The site on this OmdA domain containing protein from Sordariomycetes poses a problem of mixed chemistry. Aromatic, proline and leucine side chains lie among acidic and basic ones, so a binder has to cover greasy surface without stranding a charge away from water.

The target sequence is MTTVRVTRAAKAAAEAASLAVSSASPTSLPAKSKPKPKTTKSSQPKSRARKAAPKPVAAPEAQTLSFPSASHFDAWLLQNSSTPSGIWLRFSKKAILASVPSVSYLEAVDVSLCHGWIDGQRKALDEKFYLQRFTPRRRRSLWSQRNVQRVEMLTVEGRMKPAGMAEVDAAKGDGRWEKAYAGPATMEVPEDFANALEENAIAKTAFEGLSRADRYPFLWSITTVKRAETRERKIREFVSLLASGQV

The starting design, a 65-residue minibinder, is DDDDDDDFDLDHSNNYDPPRIFPRVIRRLSRKHGGSPTTRRVIRILADTLQQFARSRNFDFTLRF

The two are predicted to dock like this:
């Protein structure tokens, strides 16, 4: 039986957590091995923890907009790119796209990059639509290699606007452009981690048995660290974990 | 708290998104919950890294296991 439903398992964990479920806070996630029947007894108190203090009055919400095409989104950004809260952009799902045209996600990413905006969180809405956040790029936000490559193509195509180029120039000026992060398919093993793996054959074999997706959190956690001592500690912890067979 | 992004052919950009990948690995490690102190420290490292990513990309989400 494959580990089918990893995505559903995230939802199932949310449901199991919803009976127990304020453990979403990084309060120790107690090992469920706290065996005894008491594991279920606390579900009641955990449910009540969801009644935390009244939420602060919500900040003004980003508005939700839809655009039938890339050109409509581009026109909106020409007039509104200084909207600090950004927007939720509504997209038609595949099944209804012919009857309710919308800009595609990839087109929206390209248009947003031209204006110094970036995509963010995706959010379910219903069976016809979904939402994706688009905001002005925050100061010193990280760049993905995908977005670097998109901007390079957009530049050749003559589509970049001055606001987009200002964000690119800032990232080039402070090293973020050169340090753009890779996705799981292309992220390389840093030399220091590779060397540590060479020194532990069990850990190396375990790591090579992982899919690229499963390697990614380890690689990301190492490559985003600025302090050498923190980086070295993470590498030691990861090698120790891999050597233990717990992965 | 409804996750429908599996319905879309946008997985290439979502694959650059630690919020999809990190929870899968963290949950697998957590299912070995009686695990060593090393396992617990690694889970903390990964969760902290995910939170840092979320802040840098203006995400608002909660880790779930």
């Amino acid at each position: 039986m494959t580990t089918v439903r990893v995505t559903r398992a995230a939802k199932a964990a949310a449901e199991a957590a919803s009976l127990a479920v304020s453990s979403a806070s990084p309060t120790s996630l107690p090992a469920k091995s706290k065996p005894k029947p008491k594991t279920t007894k606390s579900s009641q108190p955990k449910s009540r923890a969801r009644k935390a203090a009244p939420k602060p009055v919500a900040a003004p919400e980003a508005q939700t907009l839809s655009f039938p095409s890339a050109s409509h989104f581009d026109a909106w950004l020409l007039q509104n790119s200084s909207t600090p809260s950004g927007i939720w952009l509504r997209f038609s799902k595949k099944a209804i796209l012919a009857s309710v045209p919308s800009v595609s996600y990839l087109e929206a990413v390209d248009v947003s990059l031209c204006h110094g905006w970036i995509d963010g969180q995706r959010k379910a809405l219903d069976e016809k639509f979904y939402l994706q956040r688009f905001t002005p790029r925050r100061r010193r936000s990280l760049w993905s290699q995908r977005n670097v490559q998109r901007v390079e193509m957009l530049t050749v195509e003559g589509r970049m606007k001055p606001a987009g180029m200002a964000e690119v120039d800032a990232a080039k000026g402070d090293g973020r452009w050169e340090k753009a992060y890779a996705g799981p398919a292309t992220m390389e093993v840093p030399e220091d981690f590779a060397n540590a793996l060479e020194e532990n054959a069990i850990a190396k074999t375990a790591f090579e048995g992982l899919s690229r997706a499963d390697r990614y959190p380890f690689l990301w956690s190492i490559t985003t660290v600025k302090r050498a001592e923190t980086r070295e500690r993470k590498i030691r912890e990861f090698v120790s974990l891999l050597a233990s067979g717990q992965v | 708290d409804d996750d429908d992004d599996d319905d879309f052919d946008l997985d290439h950009s979502n694959n650059y998104d630690p919020p999809r990948i990190f929870p899968r690995v963290i949950r697998r490690l957590s299912r070995k919950h009686g695990g060593s102190p090393t396992t617990r420290r690694v889970i903390r490292i990964l969760a902290d890294t995910l939170q840092q990513f979320a802040r840098s990309r203006n995400f608002d989400f909660t880790l779930r296991f």

Structures and outcomes alike are computed rather than measured, each effect coming from a comparison of predicted interfaces.

The binder's second and third helices lie against target P217, W220, F238 and L241, with salt bridges to target D214 and E237 alongside. All substitutions are in the binder, and each mutant is made from, and compared with, the working design, meaning the best so far.

## Mutant 1: D3Y and R27I

Binder D3, in the opening loop, and R27, in helix 2, have no steady contact with the target. Replacing them is predicted to be strongly deleterious. The mutant has no reliable placement, which the old contacts do not explain, and the starting design stays.

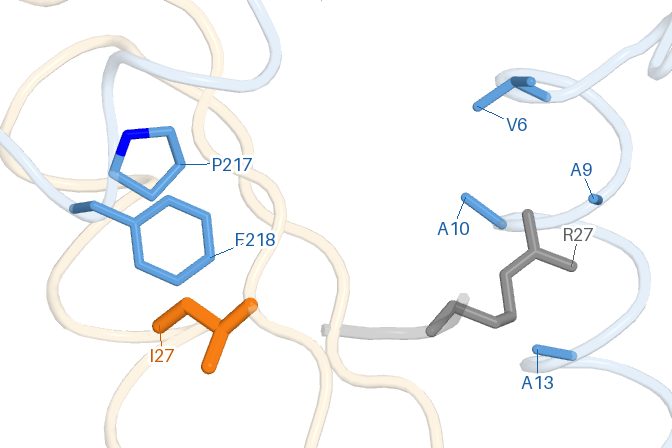
R27I laid onto the earlier pose near target A9, A13, P217 and F218, with the old side chain gray, the new one orange and target residues blue. These views use one predicted model apiece and draw its polar contacts as dashes; the text follows the consensus of the predictions, so the two can differ.

## Mutant 2: H12V and R24K

Binder H12, in helix 1, has no settled partner, while R24, in helix 2, forms a salt bridge with target D214. The mutant is predicted to bind more tightly and becomes the working design.

The binder shifts, and V12 grazes target Y105, L106 and R146. K24 loses the bridge, and binder Y16 leaves target R146. Valine plausibly suits the nonpolar tyrosine and leucine surface, but the substitutions cannot be credited separately.

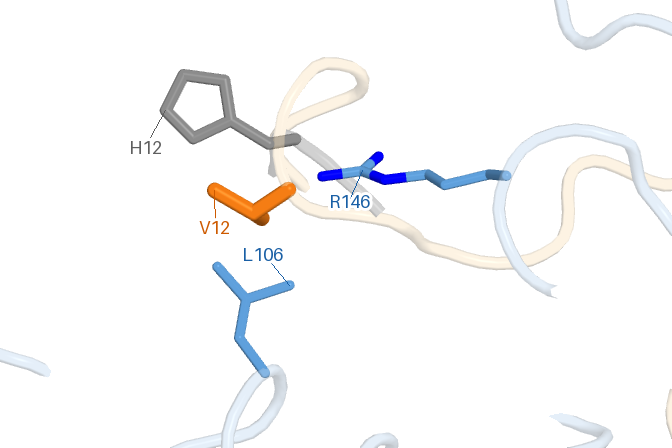
H12V beside target L106 and R146.

## Mutant 3: I21V and R27A

Both positions are in helix 2, where I21 rests against target P184, Y216 and P217 and R27 has no lasting contact. The pair is predicted to be deleterious and is dropped.

In the altered pose, V21 keeps target Y216 and P217 but misses P184, and A27 finds no partner. Isoleucine's extra carbon may be needed to span these rings, although the lost arginine could also matter.

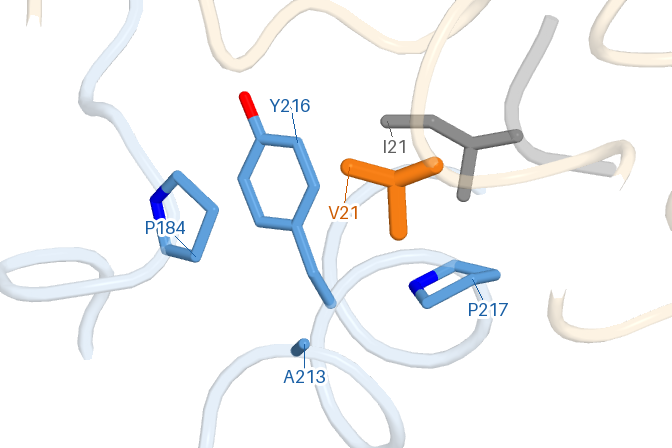
I21V among target P184, A213, Y216 and P217.

## Mutant 4: R20W and F61V

Neither R20 in helix 2 nor F61 in the binder's tail holds onto the target. The predicted effect is neutral, so the working design stands.

The pose moves, W20 lies against target R122, and binder D4 meets target A124, while V61 stays free. An indole can stack on arginine, but here that brings no net gain.

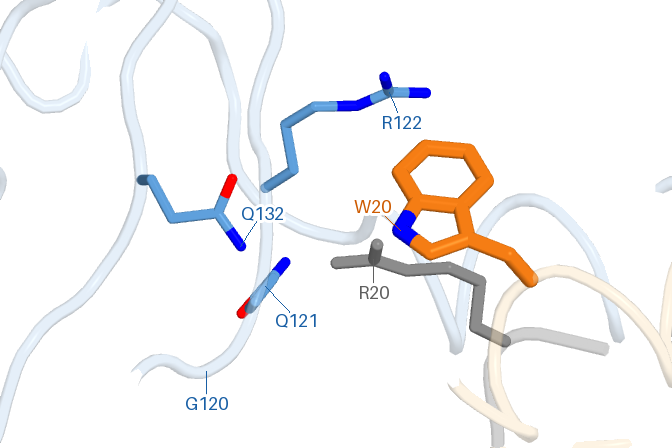
R20W near target G120, Q121, R122 and Q132.

## Mutant 5: F22Y and R28K

In helix 2, F22 sits against target P217 and W220, and R28 pairs with target D214. Conservative as they look, these substitutions are predicted to weaken binding greatly, and neither is kept.

K28 retains the salt bridge. Y22 retains the packing and adds hydrogen bonds to target S221 and the backbone of P217 and S221, but the binder shifts and its T49 loses a hydrogen bond to S221. The new hydroxyl may crowd a snug spot and displace an existing partner, though K28 is not cleared of blame.

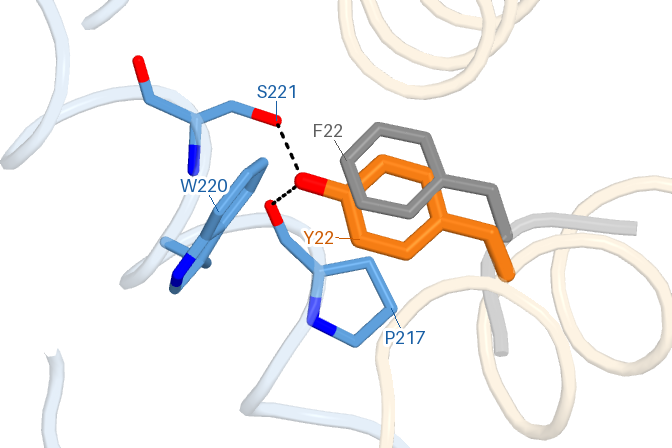
F22Y with target P217, W220 and S221.

## Mutant 6: S13D and T38K

Binder S13, in a loop, hydrogen-bonds through its backbone to target R146, and T38, in helix 3, touches target S240 and L241. This mutant is predicted to be neutral and is not adopted.

D13 loses its contact, while K38 gives up target L241 but hydrogen-bonds to S240. As the pose adjusts, binder D17 bonds to target Y181 and binder F53 reaches target L142. Gains and losses seem to cancel.

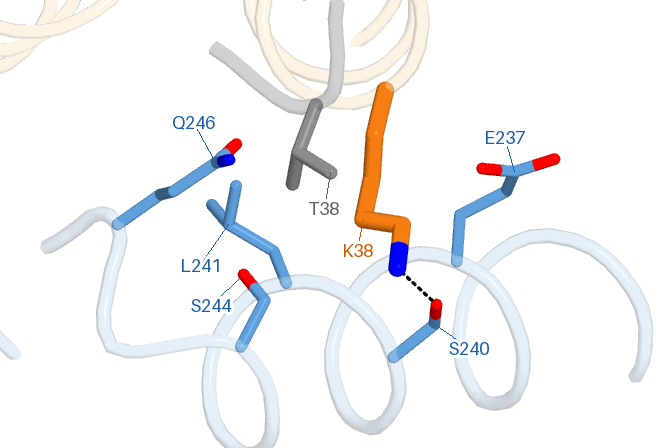
T38K near target E237, S240 and L241.

## Mutant 7: Y16E and N58V

Y16, in helix 2, leans on target P184, and N58, in the loop after helix 3, has no stable contact. Weaker binding is predicted, leaving the working design unchanged.

The repositioned binder puts E16 against target G183 and P184, and V58 against target L142. Binder T39 and L50 also reach target L241 and A13, respectively. A carboxylate is probably a poorer cover for proline than an aromatic ring, but the branched valine may also strain its loop.

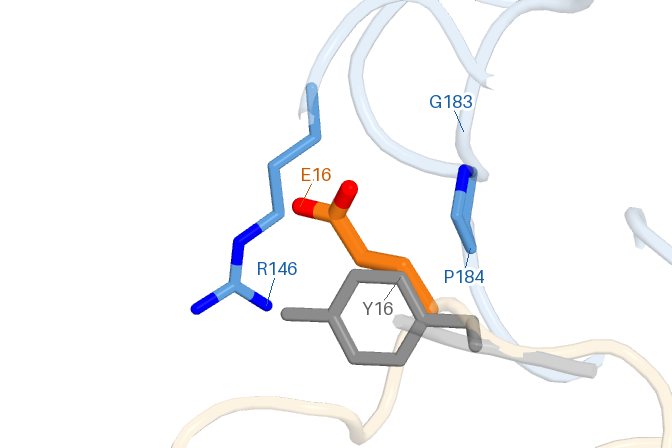
Y16E near target R146, G183 and P184, with the old binder laid onto the new pose.

## Mutant 8: K24Y and R27F

These basic residues of helix 2 both lack steady target contacts. Making them aromatic is predicted to be strongly deleterious, and the mutant is discarded.

Y24 only brushes target D214 and F27 has no partner, although a shift brings binder Y16, I21 and S56 against target R146, A213 and L142, respectively. The contacts do not account for the drop. Every mutant lacking R27 has fared worse, but always with a second substitution.

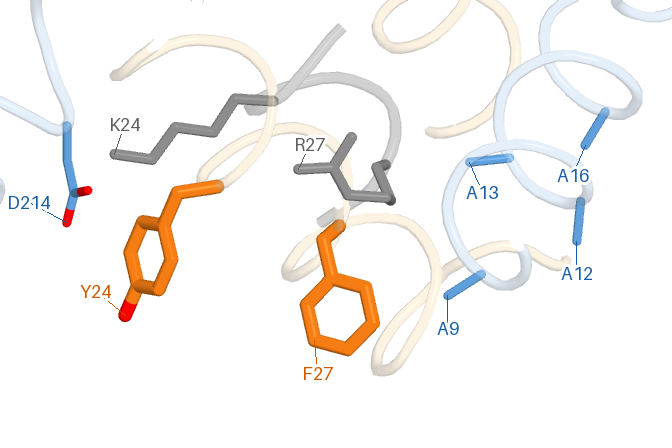
R27F and K24Y, with target A9, A12, A13, A16 and D214.

## Mutant 9: L29R and F53I

Binder L29, in helix 2, contacts target L241, and F53, in helix 3, contacts target W220. The mutant is predicted to bind far more weakly and is set aside.

No dependable pose emerges. Putting a charge against leucine and removing an aromatic partner from tryptophan could each disrupt the hydrophobic face.

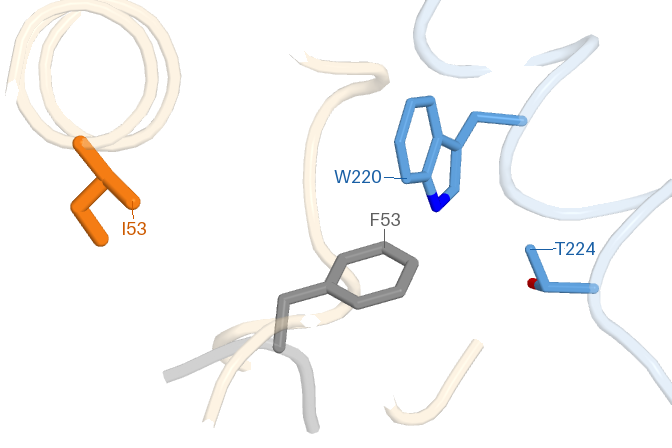
F53I laid onto the earlier pose beside target W220 and T224.

## Mutant 10: I21V and L46T

I21 in helix 2 spans target P184, Y216 and P217, while L46 in helix 3 fits against target P217 and F238. The prediction is strongly deleterious, so both original residues stay.

The binder has no convincing position. Both substitutions remove nonpolar bulk around target P217, and threonine adds a hydroxyl and favors helix less than leucine does. The result is more severe than when I21V accompanied R27A, which casts suspicion on L46T without isolating it.

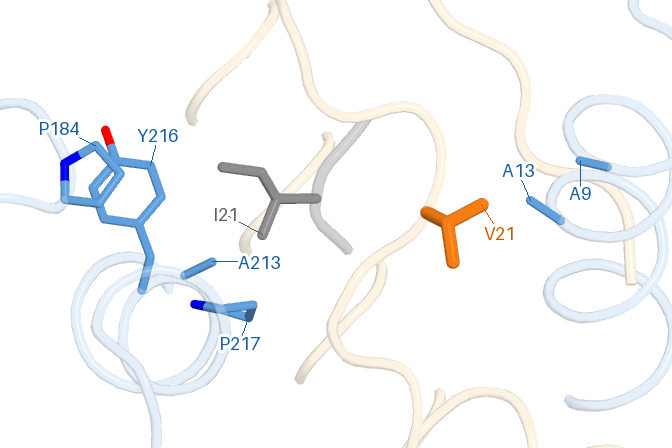
I21V laid onto the earlier pose near target P184, A213, Y216 and P217.

## Mutant 11: N58G

N58, just beyond helix 3, has no persistent contact in the working design. Removing its side chain is predicted to be beneficial, and G58 is carried forward with V12 and K24.

The pose shifts, with G58 just skimming target R138, hardly enough to explain the gain. Glycine allows backbone angles that other residues resist and may ease the exit from the helix. That would fit the poorer showing of the mutant with valine here.

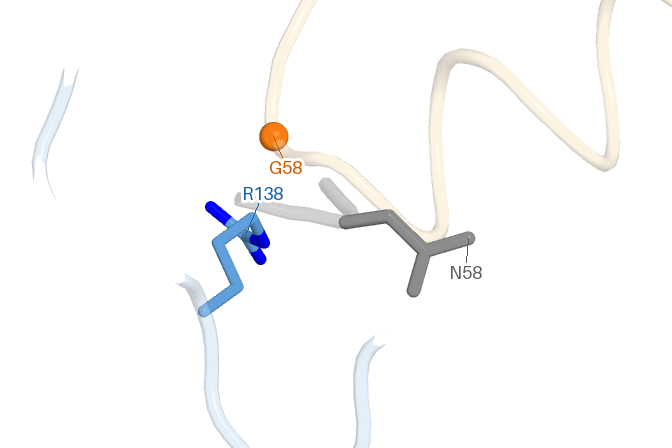
N58G beside target R138, with the old binder laid onto the new pose.

## Mutant 12: L46E and R57V

In helix 3, L46 contacts target P217 and F238, while R57 lies along target I118 and hydrogen-bonds to target Y181. Much weaker binding is predicted, and the pair is rejected.

No pose can be assigned with confidence. Glutamate would bury a charge between nonpolar rings, so, as with threonine, polarity at position 46 is a likely cause. Valine's inability to form the side-chain hydrogen bond at 57 may contribute.

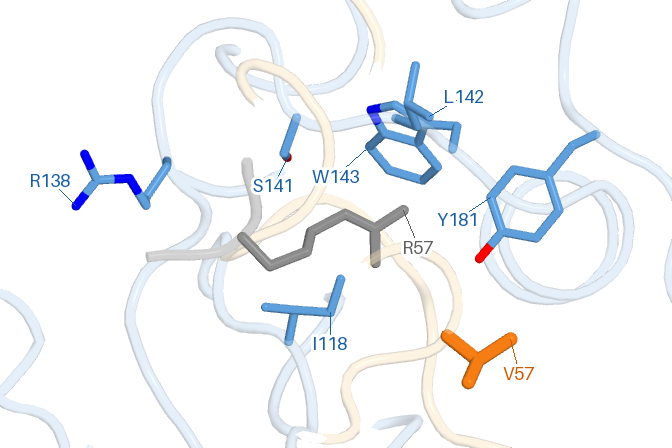
R57V laid onto the earlier pose near target I118, S141, L142 and Y181.

## Mutant 13: S13K and R28Y

Loop residue S13 now only grazes target R146, and R28 in helix 2 still bridges to target D214. Together the substitutions are predicted to be deleterious, and they go no further.

K13 has no steady partner. Y28 trades the bridge for contact with target V247, which binder L29 loses as the pose moves. New contacts from binder D11, R57 and F59 to target Y105, D119 and Q121, respectively, evidently do not compensate. Since lysine at 28 kept the bridge and also accompanied a loss, arginine's shape may matter as well as its charge.

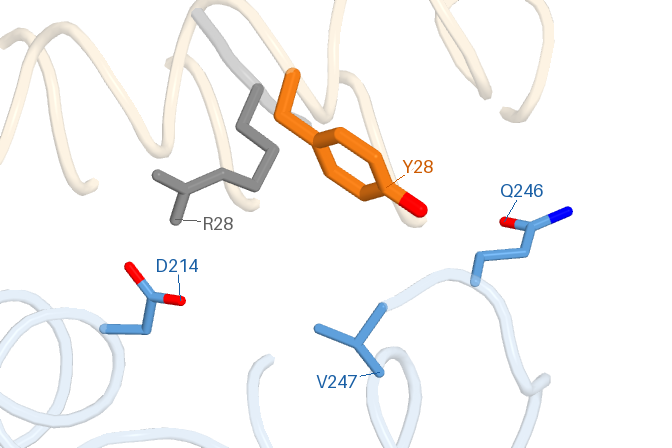
R28Y with target D214, Q246 and V247.

## Mutant 14: F59V

F59, in the binder's tail, has no steady target contact at this stage. With valine there, the design is predicted to bind more weakly, so phenylalanine stays.

V59 lightly touches target G120, and binder V12 settles on target Y105 in a shifted pose. The loss belongs to this substitution alone, yet the contacts do not explain it.

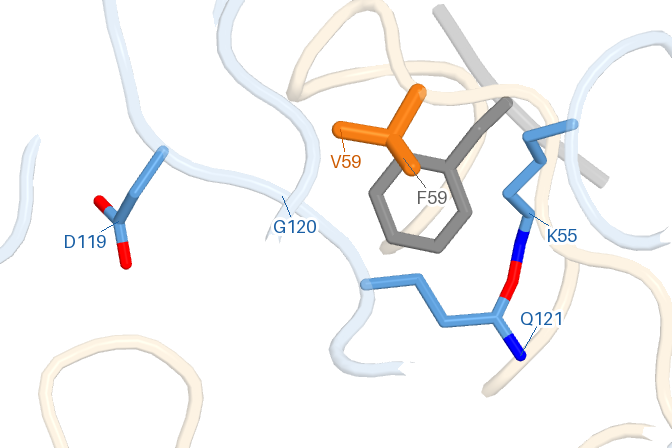
F59V near target K55, D119, G120 and Q121.

## Mutant 15: S56R and R57Q

At the end of helix 3, S56 brushes target R138 and S141, while R57 touches target I118 and hydrogen-bonds to target Y181. This pair is predicted to be beneficial, and both substitutions join the working design.

R56 hydrogen-bonds to the backbone of target R140 and lies against L142. Q57 contacts target S141 and L142 and bonds to the L142 backbone, while binder F59 gains target G120. Long polar side chains probably suit this loop because they can cover the leucine and reach the main chain. The pair's gain comes despite R56 sitting near the like charges of target R140 and R176.

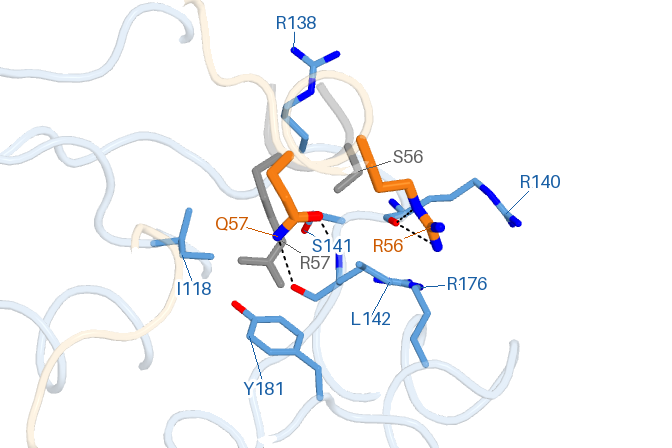
S56R and R57Q with target R140, S141, L142, R176 and Y181.

## Mutant 16: T49S

T49, in helix 3, touches target W220 and S221 and hydrogen-bonds to the serine. Dropping its methyl group is predicted to be neutral, and threonine is retained.

S49 keeps the bond and the contact with target S221 but loses W220, while binder L46 gains target F218. The methyl appears dispensable when the hydroxyl remains.

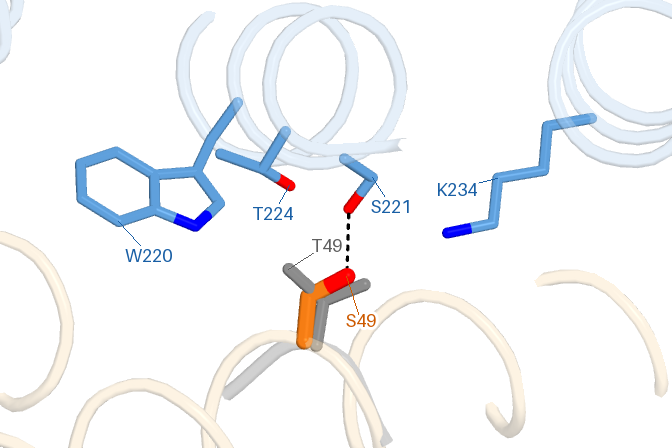
T49S near target W220, S221, T224 and K234.

## Mutant 17: D7E and K24R

Neither D7 in helix 1 nor K24 in helix 2 engages the target steadily. Predicted binding is essentially unchanged, and the working design stays.

E7 remains free, while R24 restores the salt bridge to target D214. Binder Y16 also bonds to the backbone of target R122, and binder R56 is no longer close to target R140. The bridge seems to add little, perhaps because binder R28 already pairs with that aspartate.

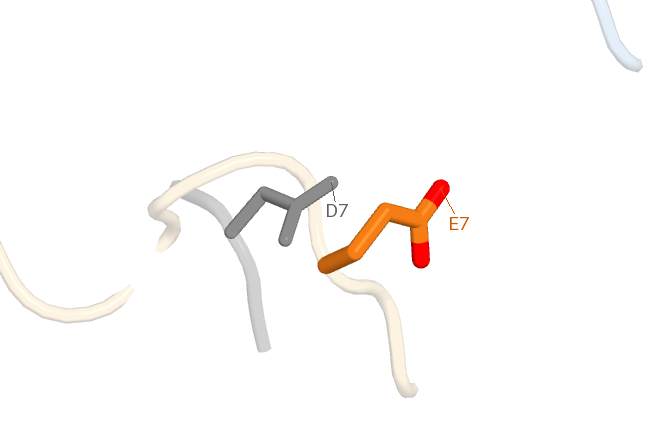
D7E, with the old binder laid onto the new pose and no target residue close enough to draw.

## The resulting design

The best design is mutant 15, which carries H12V, R24K, S56R, R57Q and N58G. Its interface is confidently modelled, and it is predicted to bind far more tightly than the start.

Its sequence is DDDDDDDFDLDVSNNYDPPRIFPKVIRRLSRKHGGSPTTRRVIRILADTLQQFARRQGFDFTLRF

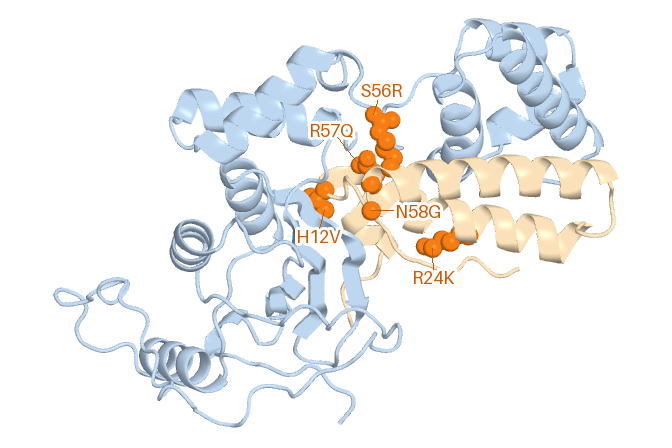
The whole final complex, with the target pale blue, the binder pale orange and side chains that differ from the start as orange spheres.

The predictions favor a continuous nonpolar face over target P217, W220, F238 and L241. Binder I21, F22, V25, L29, V42, I45, L46 and F53 supply it, with full-sized aliphatic side chains and phenylalanines against the tryptophan. Mutants that shrink this face or add a hydroxyl or charge to it fare worse, though all those tested carry two substitutions.

Around that face, the favored design has arginines at 28 and 41 for target D214 and E237, and a small hydroxyl-bearing residue at 49 for target S221. Long polar side chains at 56 and 57 grip the backbone of the target loop from R140 to L142, followed by glycine at 58 and phenylalanine at 59. Valine at 12 covers target Y105 and L106, while lysine and arginine both appear acceptable at 24.

The predictions argue against polar residues at 46, hydrophobic replacements for R27, and assuming that an extra contact is a gain or that a residue without one is free to change.